# Side-chain changes in a minibinder against a YchJ-like protein

The starting design was a helical minibinder of 79 residues, modelled against a YchJ-like middle NTF2-like domain-containing protein from Alteromonadaceae.

Target sequence: MATIIKHCTCGNELTYEVCCKPIIDGKVAAKDAETLMRSRFSAYSLKNYRYILQTYILAQRSKLTISELADSSEDTQWLSLQVIAHYSQVNMAQVEFKAFYQIHNSYYVMHEISDFVFEAGKWLYADGVIKKDSGELSQERNSQCLCGSGKKYKKCCGR

Starting binder sequence: MTEREAQRLFIRNIHAHADMGEAFTAIALGEPDAEELFNGLNDESQKVVLFYLDKYKKQGLTGEDMREAFERVLYLMRR

Predicted complex (target, then binder):
Amino acid sequence: MATIIKHCTCGNELTYEVCCKPIIDGKVAAKDAETLMRSRFSAYSLKNYRYILQTYILAQRSKLTISELADSSEDTQWLSLQVIAHYSQVNMAQVEFKAFYQIHNSYYVMHEISDFVFEAGKWLYADGVIKKDSGELSQERNSQCLCGSGKKYKKCCGR
Amino acid sequence: MTEREAQRLFIRNIHAHADMGEAFTAIALGEPDAEELFNGLNDESQKVVLFYLDKYKKQGLTGEDMREAFERVLYLMRR
């Protein structure tokens, strides 16, 4: 009998419970900027905006509220994450990624290069640059679904 | 247009966020290339810029305060 194991939405080959949950729950610190970024993607998809707020650099955290974060993401369903590159130095890092999302019946990609800093023992999100190849996508029926299920679109999100 | 409608246009045009920010800043600060930058935006992006200009004008914001308010909206969209 085959057991289907659901991987973490962040795209790692681990379950959420061993991948991002311990980091989001505060049991372990993210070991690097990529790990922090993956945990933030999972938090966005779970609408855990308290965790999102807590992971900004202090200078930005004091300017933002949970309700602003929730409002800015209303109607957004985060589907999957593709990390393209991770460049790090001692206290700074960049992560380049594509995040796939859906709003109503339309599909989108956010292509971002994000900056992270290591402050007071923690990796934190500082800012990012959204690349111009971001935007709306067409999802073909016979292509792999953007949700990361491994299924064709017609047999997954397109049914 | 409501703010929710403006937000939908905003996220639908995520590819244009840098260009929106440039155009908005040029308008808010009175820079000479403001008209050119604004006219270079697509129709939906123009509507977003106009909505937030009007919103912040009604709140009594001008210049750098207006620029900062829009930059905060752009910042919220980055991940």
């Amino acid at each position: 009998m085959a057991t289907i194991i659901k991987h973490c939405t962040c795209g790692n080959e681990l379950t959420y419970e061993v991948c991002c949950k311990p980091i989001i729950d505060g049991k372990v610190a993210a070991k690097d900027a990529e790990t922090l970024m993956r945990s933030r993607f999972s938090a966005y998809s779970l609408k855990n905006y308290r965790y999102i707020l807590q992971t900004y650099i202090l200078a930005q955290r004091s300017k933002l509220t949970i309700s602003e974060l929730a409002d800015s993401s209303e109607d957004t369903q985060w589907l999957s994450l593709q990390v393209i590159a991770h460049y790090s130095q001692v206290n700074m890092a960049q992560v380049e990624f594509k995040a796939f999302y859906q709003i109503h019946n339309s599909y989108y990609v956010m292509h971002e290069i994000s900056d992270f800093v290591f402050e007071a023992g923690k990796w934190l999100y500082a800012d990012g640059v959204i690349k111009k190849d971001s935007g709306e996508l067409s999802q073909e029926r016979n292509s792999q679904c953007l949700c990361g299920s491994g299924k064709k679109y017609k047999k997954c999100c397109g049914r | 247009m409501t703010e929710r409608e403006a937000q939908r246009l905003f996220i639908r045009n995520i590819h244009a966020h840098a260009d929106m920010g440039e155009a908005f800043t040029a308008i808010a600060l009175g820079e000479p290339d403001a008209e050119e930058l604004f006219n270079g935006l697509n129709d939906e992006s123009q509507k977003v810029v106009l909505f937030y200009l009007d919103k912040y004008k009604k709140q009594g914001l001008t210049g750098e305060d207006m620029r900062e308010a829009f930059e905060r909206v752009l910042y919220l969209m980055r991940r």

The binder engaged the target with both ends of its chain. On helix 1, R4 and R8 formed salt bridges with target E74 and D75, while I11 and R12 lay against target Y101, I103 and Y108. In the following loop, I14 touched target M110, I130 and S134, and D19 on helix 2 paired with target K132.

On helix 5, R72, Y75 and L76 covered a surface that included target L64, E68 and Y125. Beyond them, R78 paired with target D127, and the terminal R79 rested among target Y44, W78 and M110.

All structures and shifts in binding described here were computed, not observed experimentally. Each step was compared with the template, the best design up to that point, and every change was made in the binder.

## 1. R8I

R8I, on helix 1, was predicted to improve binding greatly and became the template. Isoleucine packed against target D75, giving up the arginine's salt bridge. Nearby, binder Q7 gained a hydrogen bond to the backbone of target S72, although I11 lost touch with target I103. A compact nonpolar side chain may have seated the helix better than a long, flexible, charged one.

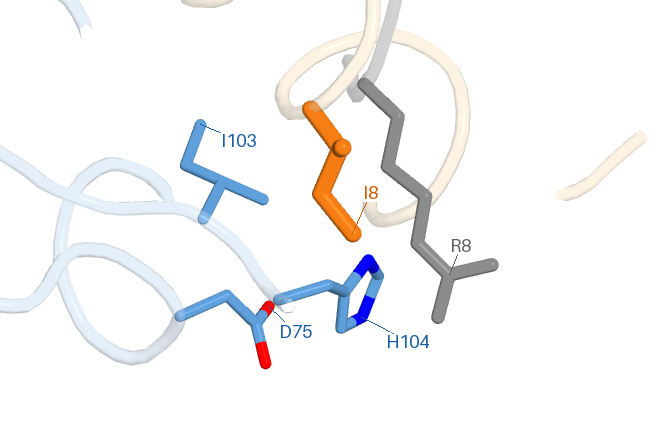
R8I beside target D75, I103 and H104, with the old side chain in gray, the new one in orange and target residues in blue. These views use one predicted model apiece and draw its polar contacts as dashes; the text follows the consensus of the predictions, so the two can differ.

## 2. I8V and R79D

Together, I8V and R79D scored far below the template, and the variant could not be placed reliably on the target. I8 had touched target D75, while R79 had lain against target Y44, W78 and M110. A short, charged aspartate plausibly suited that largely nonpolar pocket poorly, but its effect could not be separated from that of the smaller valine.

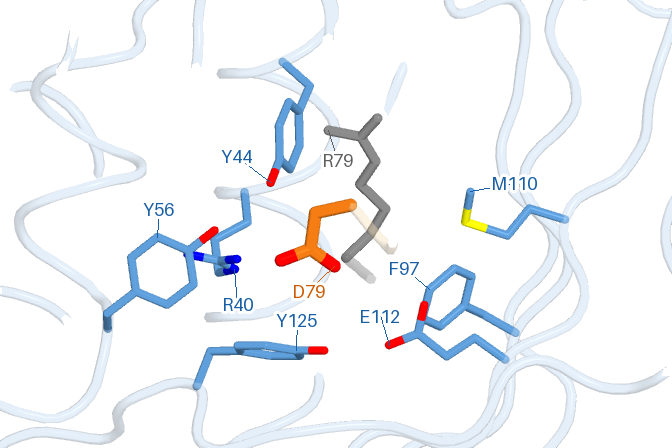
R79D, overlaid on the template's pose, among target R40, Y44, M110 and E112.

## 3. I8W

With I8W, the design was predicted to bind far worse. Tryptophan lay against target H104 instead of D75, and binder Q7 lost its hold on target S72. Both arginine and tryptophan at position 8 lacked that neighbouring contact, suggesting that large side chains here disturbed the seating of helix 1.

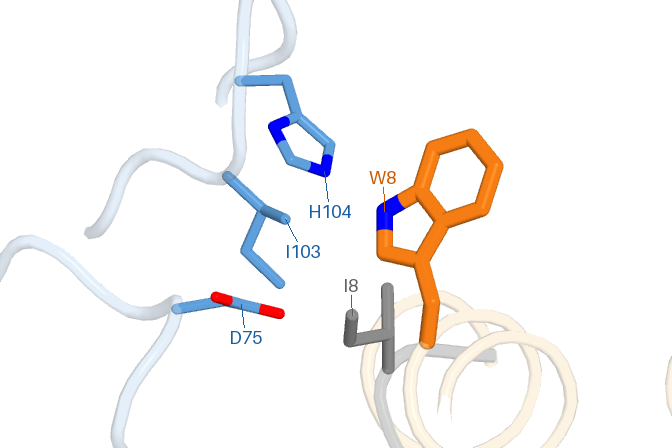
I8W with target D75, I103 and H104.

## 4. H15Q

H15Q, in the loop after helix 1, was predicted to impair binding. Glutamine kept the histidine's contact with target S134 and also reached G135. Elsewhere, binder Q7 lost its hydrogen bond to target S72, while R4 gained a salt bridge to target E74. These mixed shifts did not clearly explain the decline.

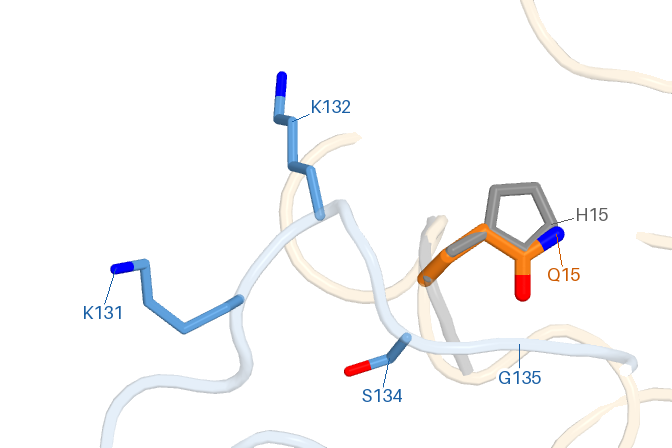
H15Q near target K132, S134 and G135.

## 5. H17R and D19E

The helix 2 pair H17R and D19E scored far below the template. Glutamate preserved the salt bridge to target K132, but arginine only grazed target G128 and I130, where histidine had packed against I130. Binder Y75 and R78 also lost contacts nearby. Placing another positive charge near binder R78 may have been disruptive, though neither change was tested alone.

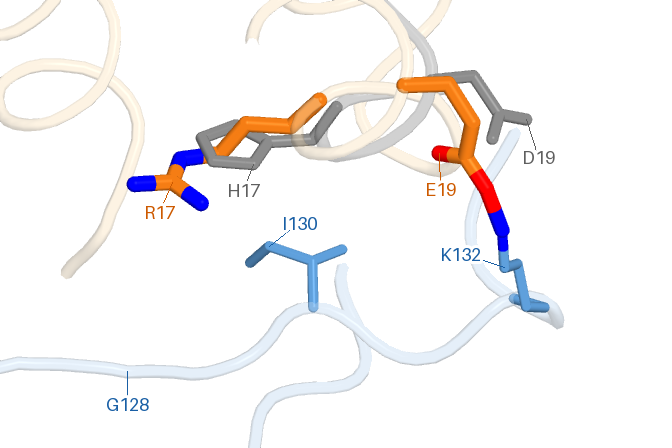
H17R and D19E with target G128, I130 and K132.

## 6. I14L

The loop change I14L was predicted to impair binding. Leucine touched target M110 and I130 just as isoleucine had, and the only contact lost was between binder I11 and target W78. Since the two side chains are isomers, the position of the branch probably mattered, through either fit or loop conformation.

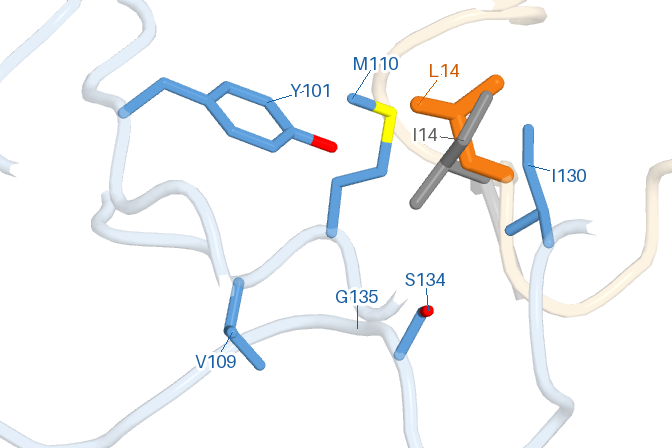
I14L among target Y101, M110, I130 and S134.

## 7. R72M and R78N

Combining R72M with R78N gave a design predicted to bind far worse, for which no dependable bound arrangement emerged. The arginines had formed salt bridges with target E68 and D127 and hydrogen bonds to the backbones of target K63 and G128. Replacing both may have loosened the binder's C-terminal region, but the share of each was unresolved.

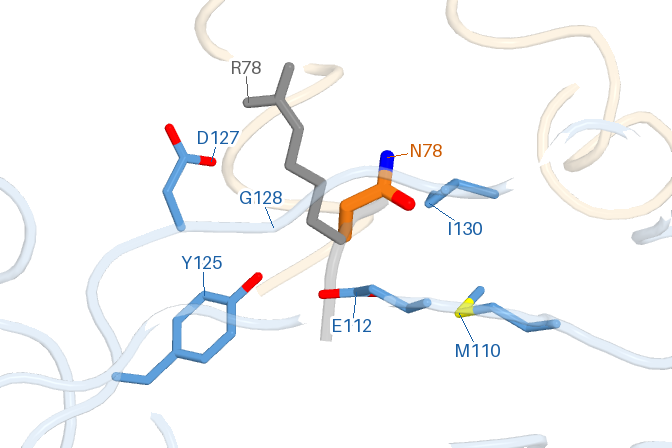
R78N, superimposed on the template's pose, near target D127, G128 and I130.

## 8. I11R and R12K

I11R and R12K, both on helix 1, scored above the template and were carried forward. R11 kept the isoleucine's contacts with target W78 and Y101, reached I103, and added hydrogen bonds to target T76 and the S72 backbone. K12 lost a hydrogen bond to target Y108 but packed against both Y108 and I103. Arginine can pack with its stem while bonding through its tip, which may have helped, although the gain belonged to the pair.

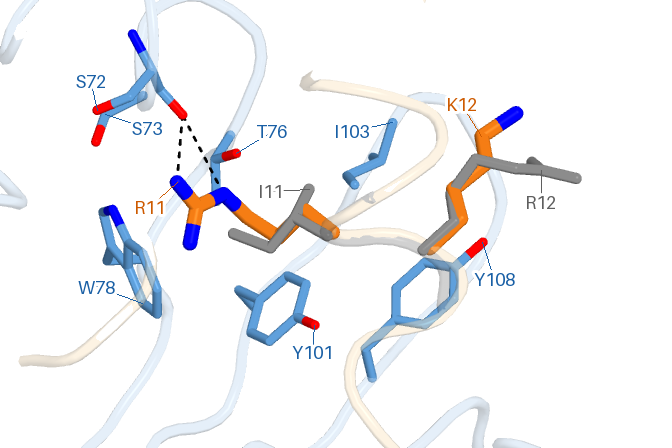
I11R and R12K with target S72, T76, W78, Y101, I103 and Y108.

## 9. Q7A and R78N

A variant carrying Q7A and R78N was predicted to bind worse. Alanine on helix 1 still touched target S72 but could not hydrogen-bond to its backbone. Asparagine kept the bond to the target G128 backbone and lost the salt bridge to D127. Binder E3 also came close to the similarly charged target D71, so several causes were possible.

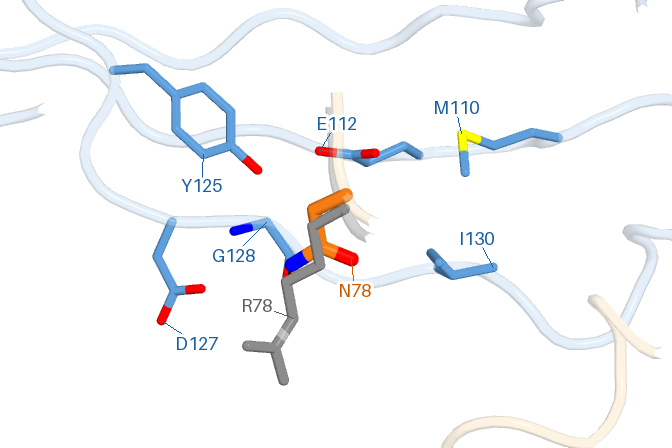
R78N beside target E112, D127, G128 and I130.

## 10. I14M and R79Y

I14M with R79Y left predicted binding about the same, and the template was retained. Methionine preserved the contacts with target M110 and I130. Tyrosine exchanged the arginine's packing against target Y44 and W78 for M37, R40, F41 and Y125. The pocket thus accommodated a ring in the model, though the two changes could have offset each other.

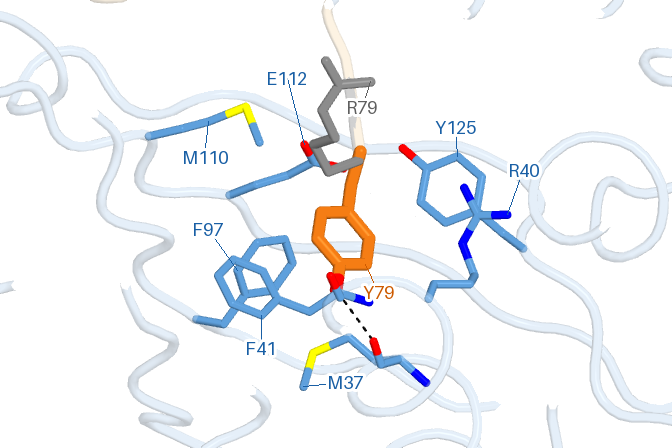
R79Y among target M37, R40, F41, F97 and Y125.

## 11. I8R and R11V

I8R and R11V together were predicted to impair binding severely. The salt bridge to target D75 returned, but binder Q7 disengaged from target S72, and valine lacked the arginine's contacts with target S72, T76 and W78. The result agreed with the preference for isoleucine in step 1, leaving the valine's own cost uncertain.

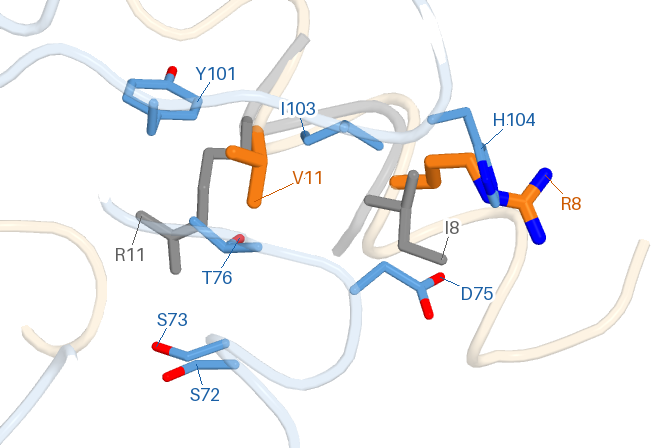
I8R and R11V with target S72, D75, T76 and Y101.

## 12. H17Y

H17Y scored below the template. Tyrosine rested on target I130 as histidine had, while binder H15 lost contact with target S134. The larger ring may have shifted the adjoining loop, but the contacts offered little firm explanation.

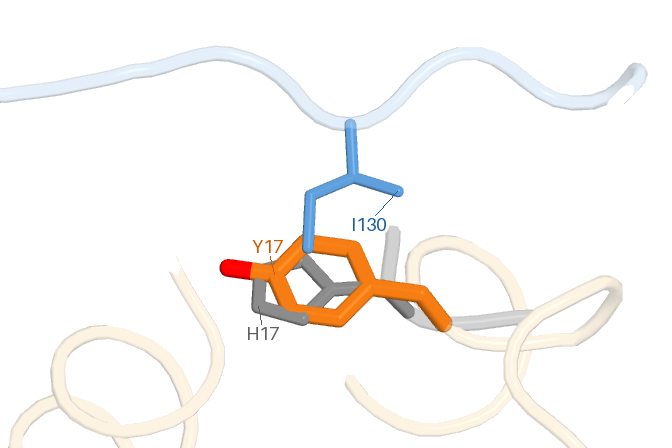
H17Y next to target I130.

## 13. R72H

After R72H on helix 5, predicted binding was essentially unchanged, so arginine stayed. Histidine replaced the salt bridge to target E68 with a hydrogen bond, lost the bond to the K63 backbone, and packed against target K63, L64 and E68. The salt bridge seemed dispensable when other contacts took its place.

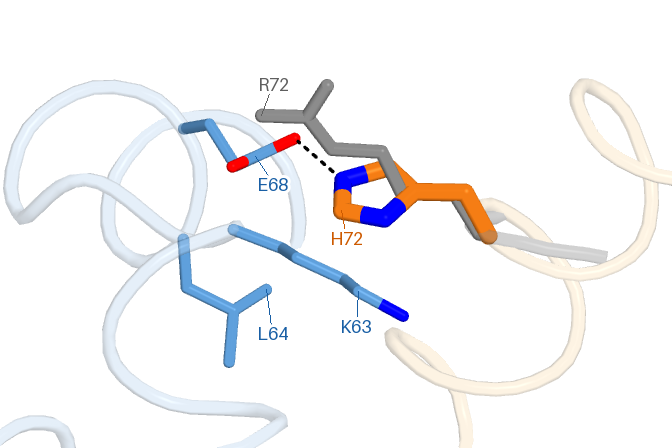
R72H with target K63, L64 and E68.

## 14. R11M and H17W

The pair R11M and H17W scored about level with the template and was not adopted. Methionine kept the contacts with target W78 and Y101 but lost the hydrogen bonds to S72 and T76. Tryptophan touched target M110 as well as I130. Either its extra packing compensated, or those hydrogen bonds had contributed little.

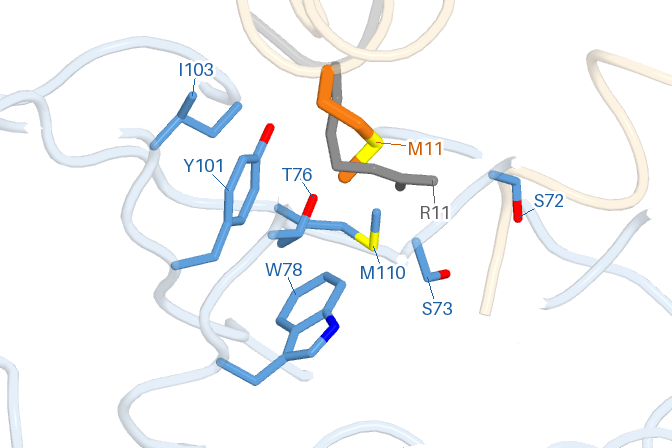
R11M near target S72, T76, W78 and Y101.

## 15. I14Y and R78K

Introducing I14Y and R78K made little difference to predicted binding, and neither was kept. Tyrosine added target Y101 to the existing contacts with M110 and I130. Lysine reproduced the arginine's salt bridge to target D127 and its bond to the G128 backbone, which probably helped the pair to be tolerated.

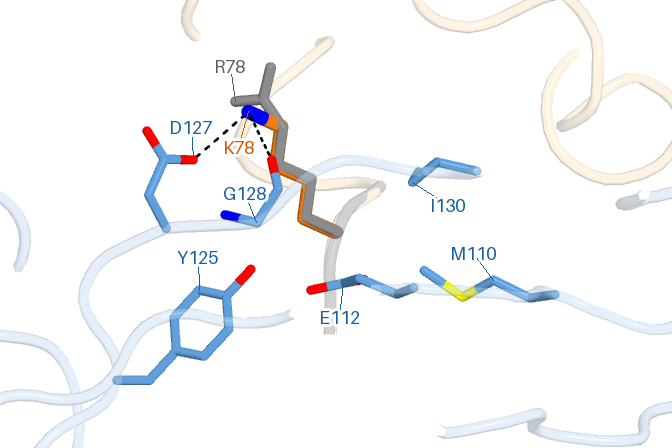
R78K beside target D127, G128 and I130.

## 16. R79M

R79M, at the C terminus, was predicted to improve binding and entered the template. Methionine gave up hydrogen bonds to target Y44 and S73, kept the packing against Y44, W78, F97 and M110, and reached F41. Its backbone bonded to target R40 and E112. An uncharged, flexible side chain probably filled this aromatic pocket without the cost of burying a charge.

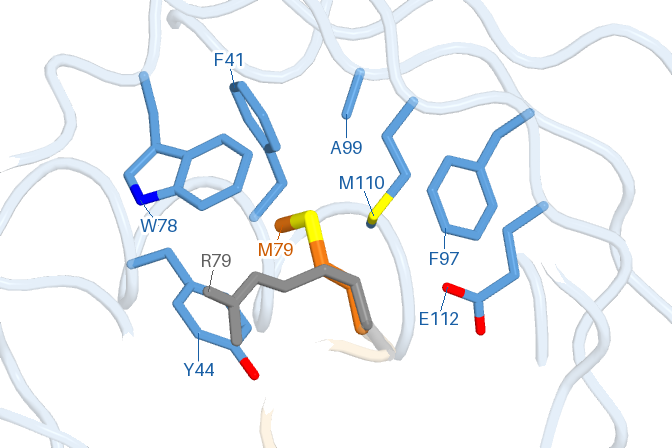
R79M among target F41, Y44, W78, F97 and M110.

## 17. R11K

R11K scored about the same as the new template, which was left in place. Lysine retained the hydrogen bonds to target Y101 and the S72 backbone and the packing against W78, but made no bond to S73. Either long, basic side chain appeared adequate here.

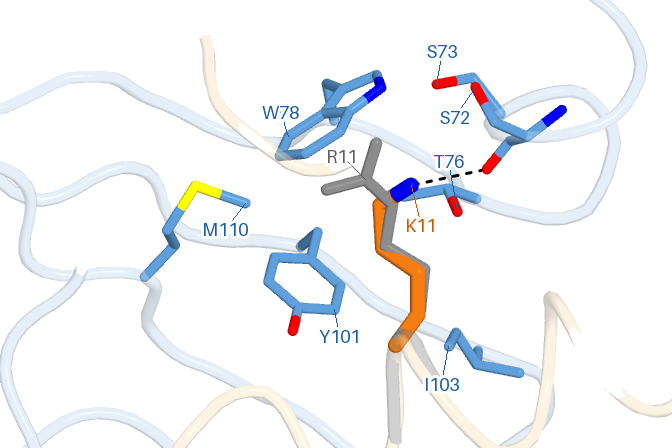
R11K with target S72, S73, W78 and Y101.

## 18. M79I

With M79I, predicted binding held steady, and methionine remained. Isoleucine touched the same pocket residues, added target M37, and preserved the backbone's bonds to target R40 and E112. The pocket seemed to favor aliphatic character more than one exact shape.

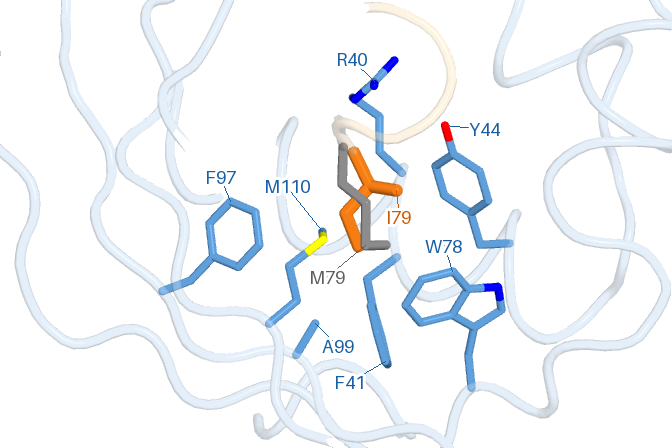
M79I among target F41, Y44, W78, F97 and M110.

## 19. R78V

R78V had no appreciable effect on predicted binding and was not carried forward. Valine lost the salt bridge to target D127 and the bond to the G128 backbone, but packed against target E112 and Y125 as well as G128 and I130. Nonpolar packing apparently could replace the polar contacts, so loss of this charge alone was unlikely to explain steps 7 and 9.

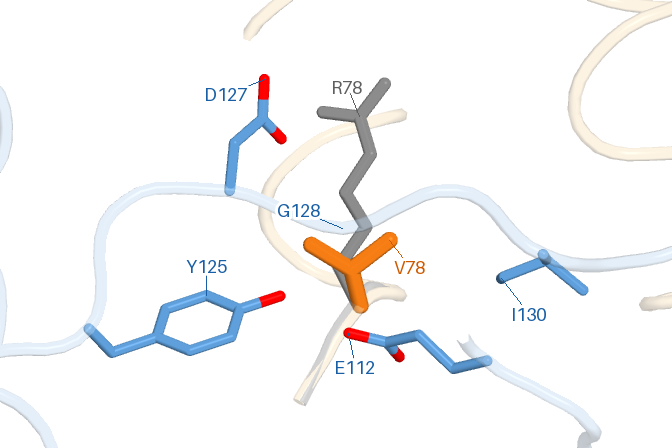
R78V near target E112, Y125, D127 and I130.

## The final design and the target's preferences

The best design was the template from step 16. It carried R8I, I11R, R12K and R79M, scored far above the starting design, and had a confidently predicted interface.

Final binder sequence: MTEREAQILFRKNIHAHADMGEAFTAIALGEPDAEELFNGLNDESQKVVLFYLDKYKKQGLTGEDMREAFERVLYLMRM

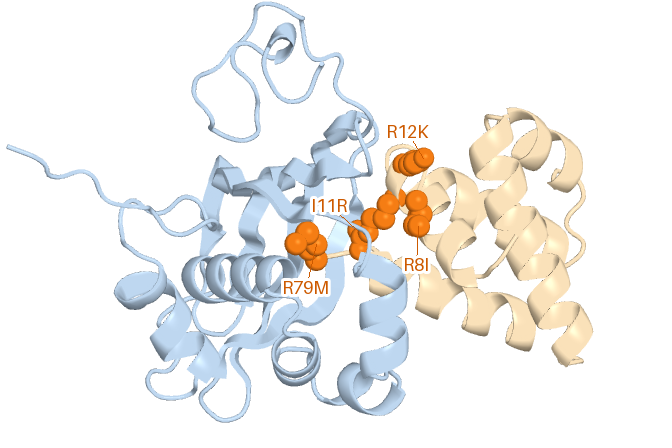
The final complex, with the target in pale blue, the binder in pale orange and side chains that differ from the start as orange spheres.

The predictions most clearly favored isoleucine at binder position 8, against target D75, and methionine or isoleucine at 79, in the pocket lined by target F41, Y44, W78, F97 and M110. At position 11 they favored a long side chain reaching target W78 and Y101, with arginine and lysine equivalent, alongside lysine at 12. They also supported keeping binder Q7, I14, H15, H17 and D19, although the evidence for Q7 and D19 came only from paired changes.

Binder Y75 and L76 packed broadly around target L64 but were never varied. Their neighbours were more permissive than their salt bridges suggested: position 72 accepted histidine, and 78 accepted valine or, within a pair, lysine.

The predictions disfavored arginine or tryptophan at 8, leucine at 14, glutamine at 15 and tyrosine at 17. Aspartate at 79, asparagine at 78 and arginine at 17 appeared only in pairs that scored poorly, so they and their partner changes warranted caution without individual blame.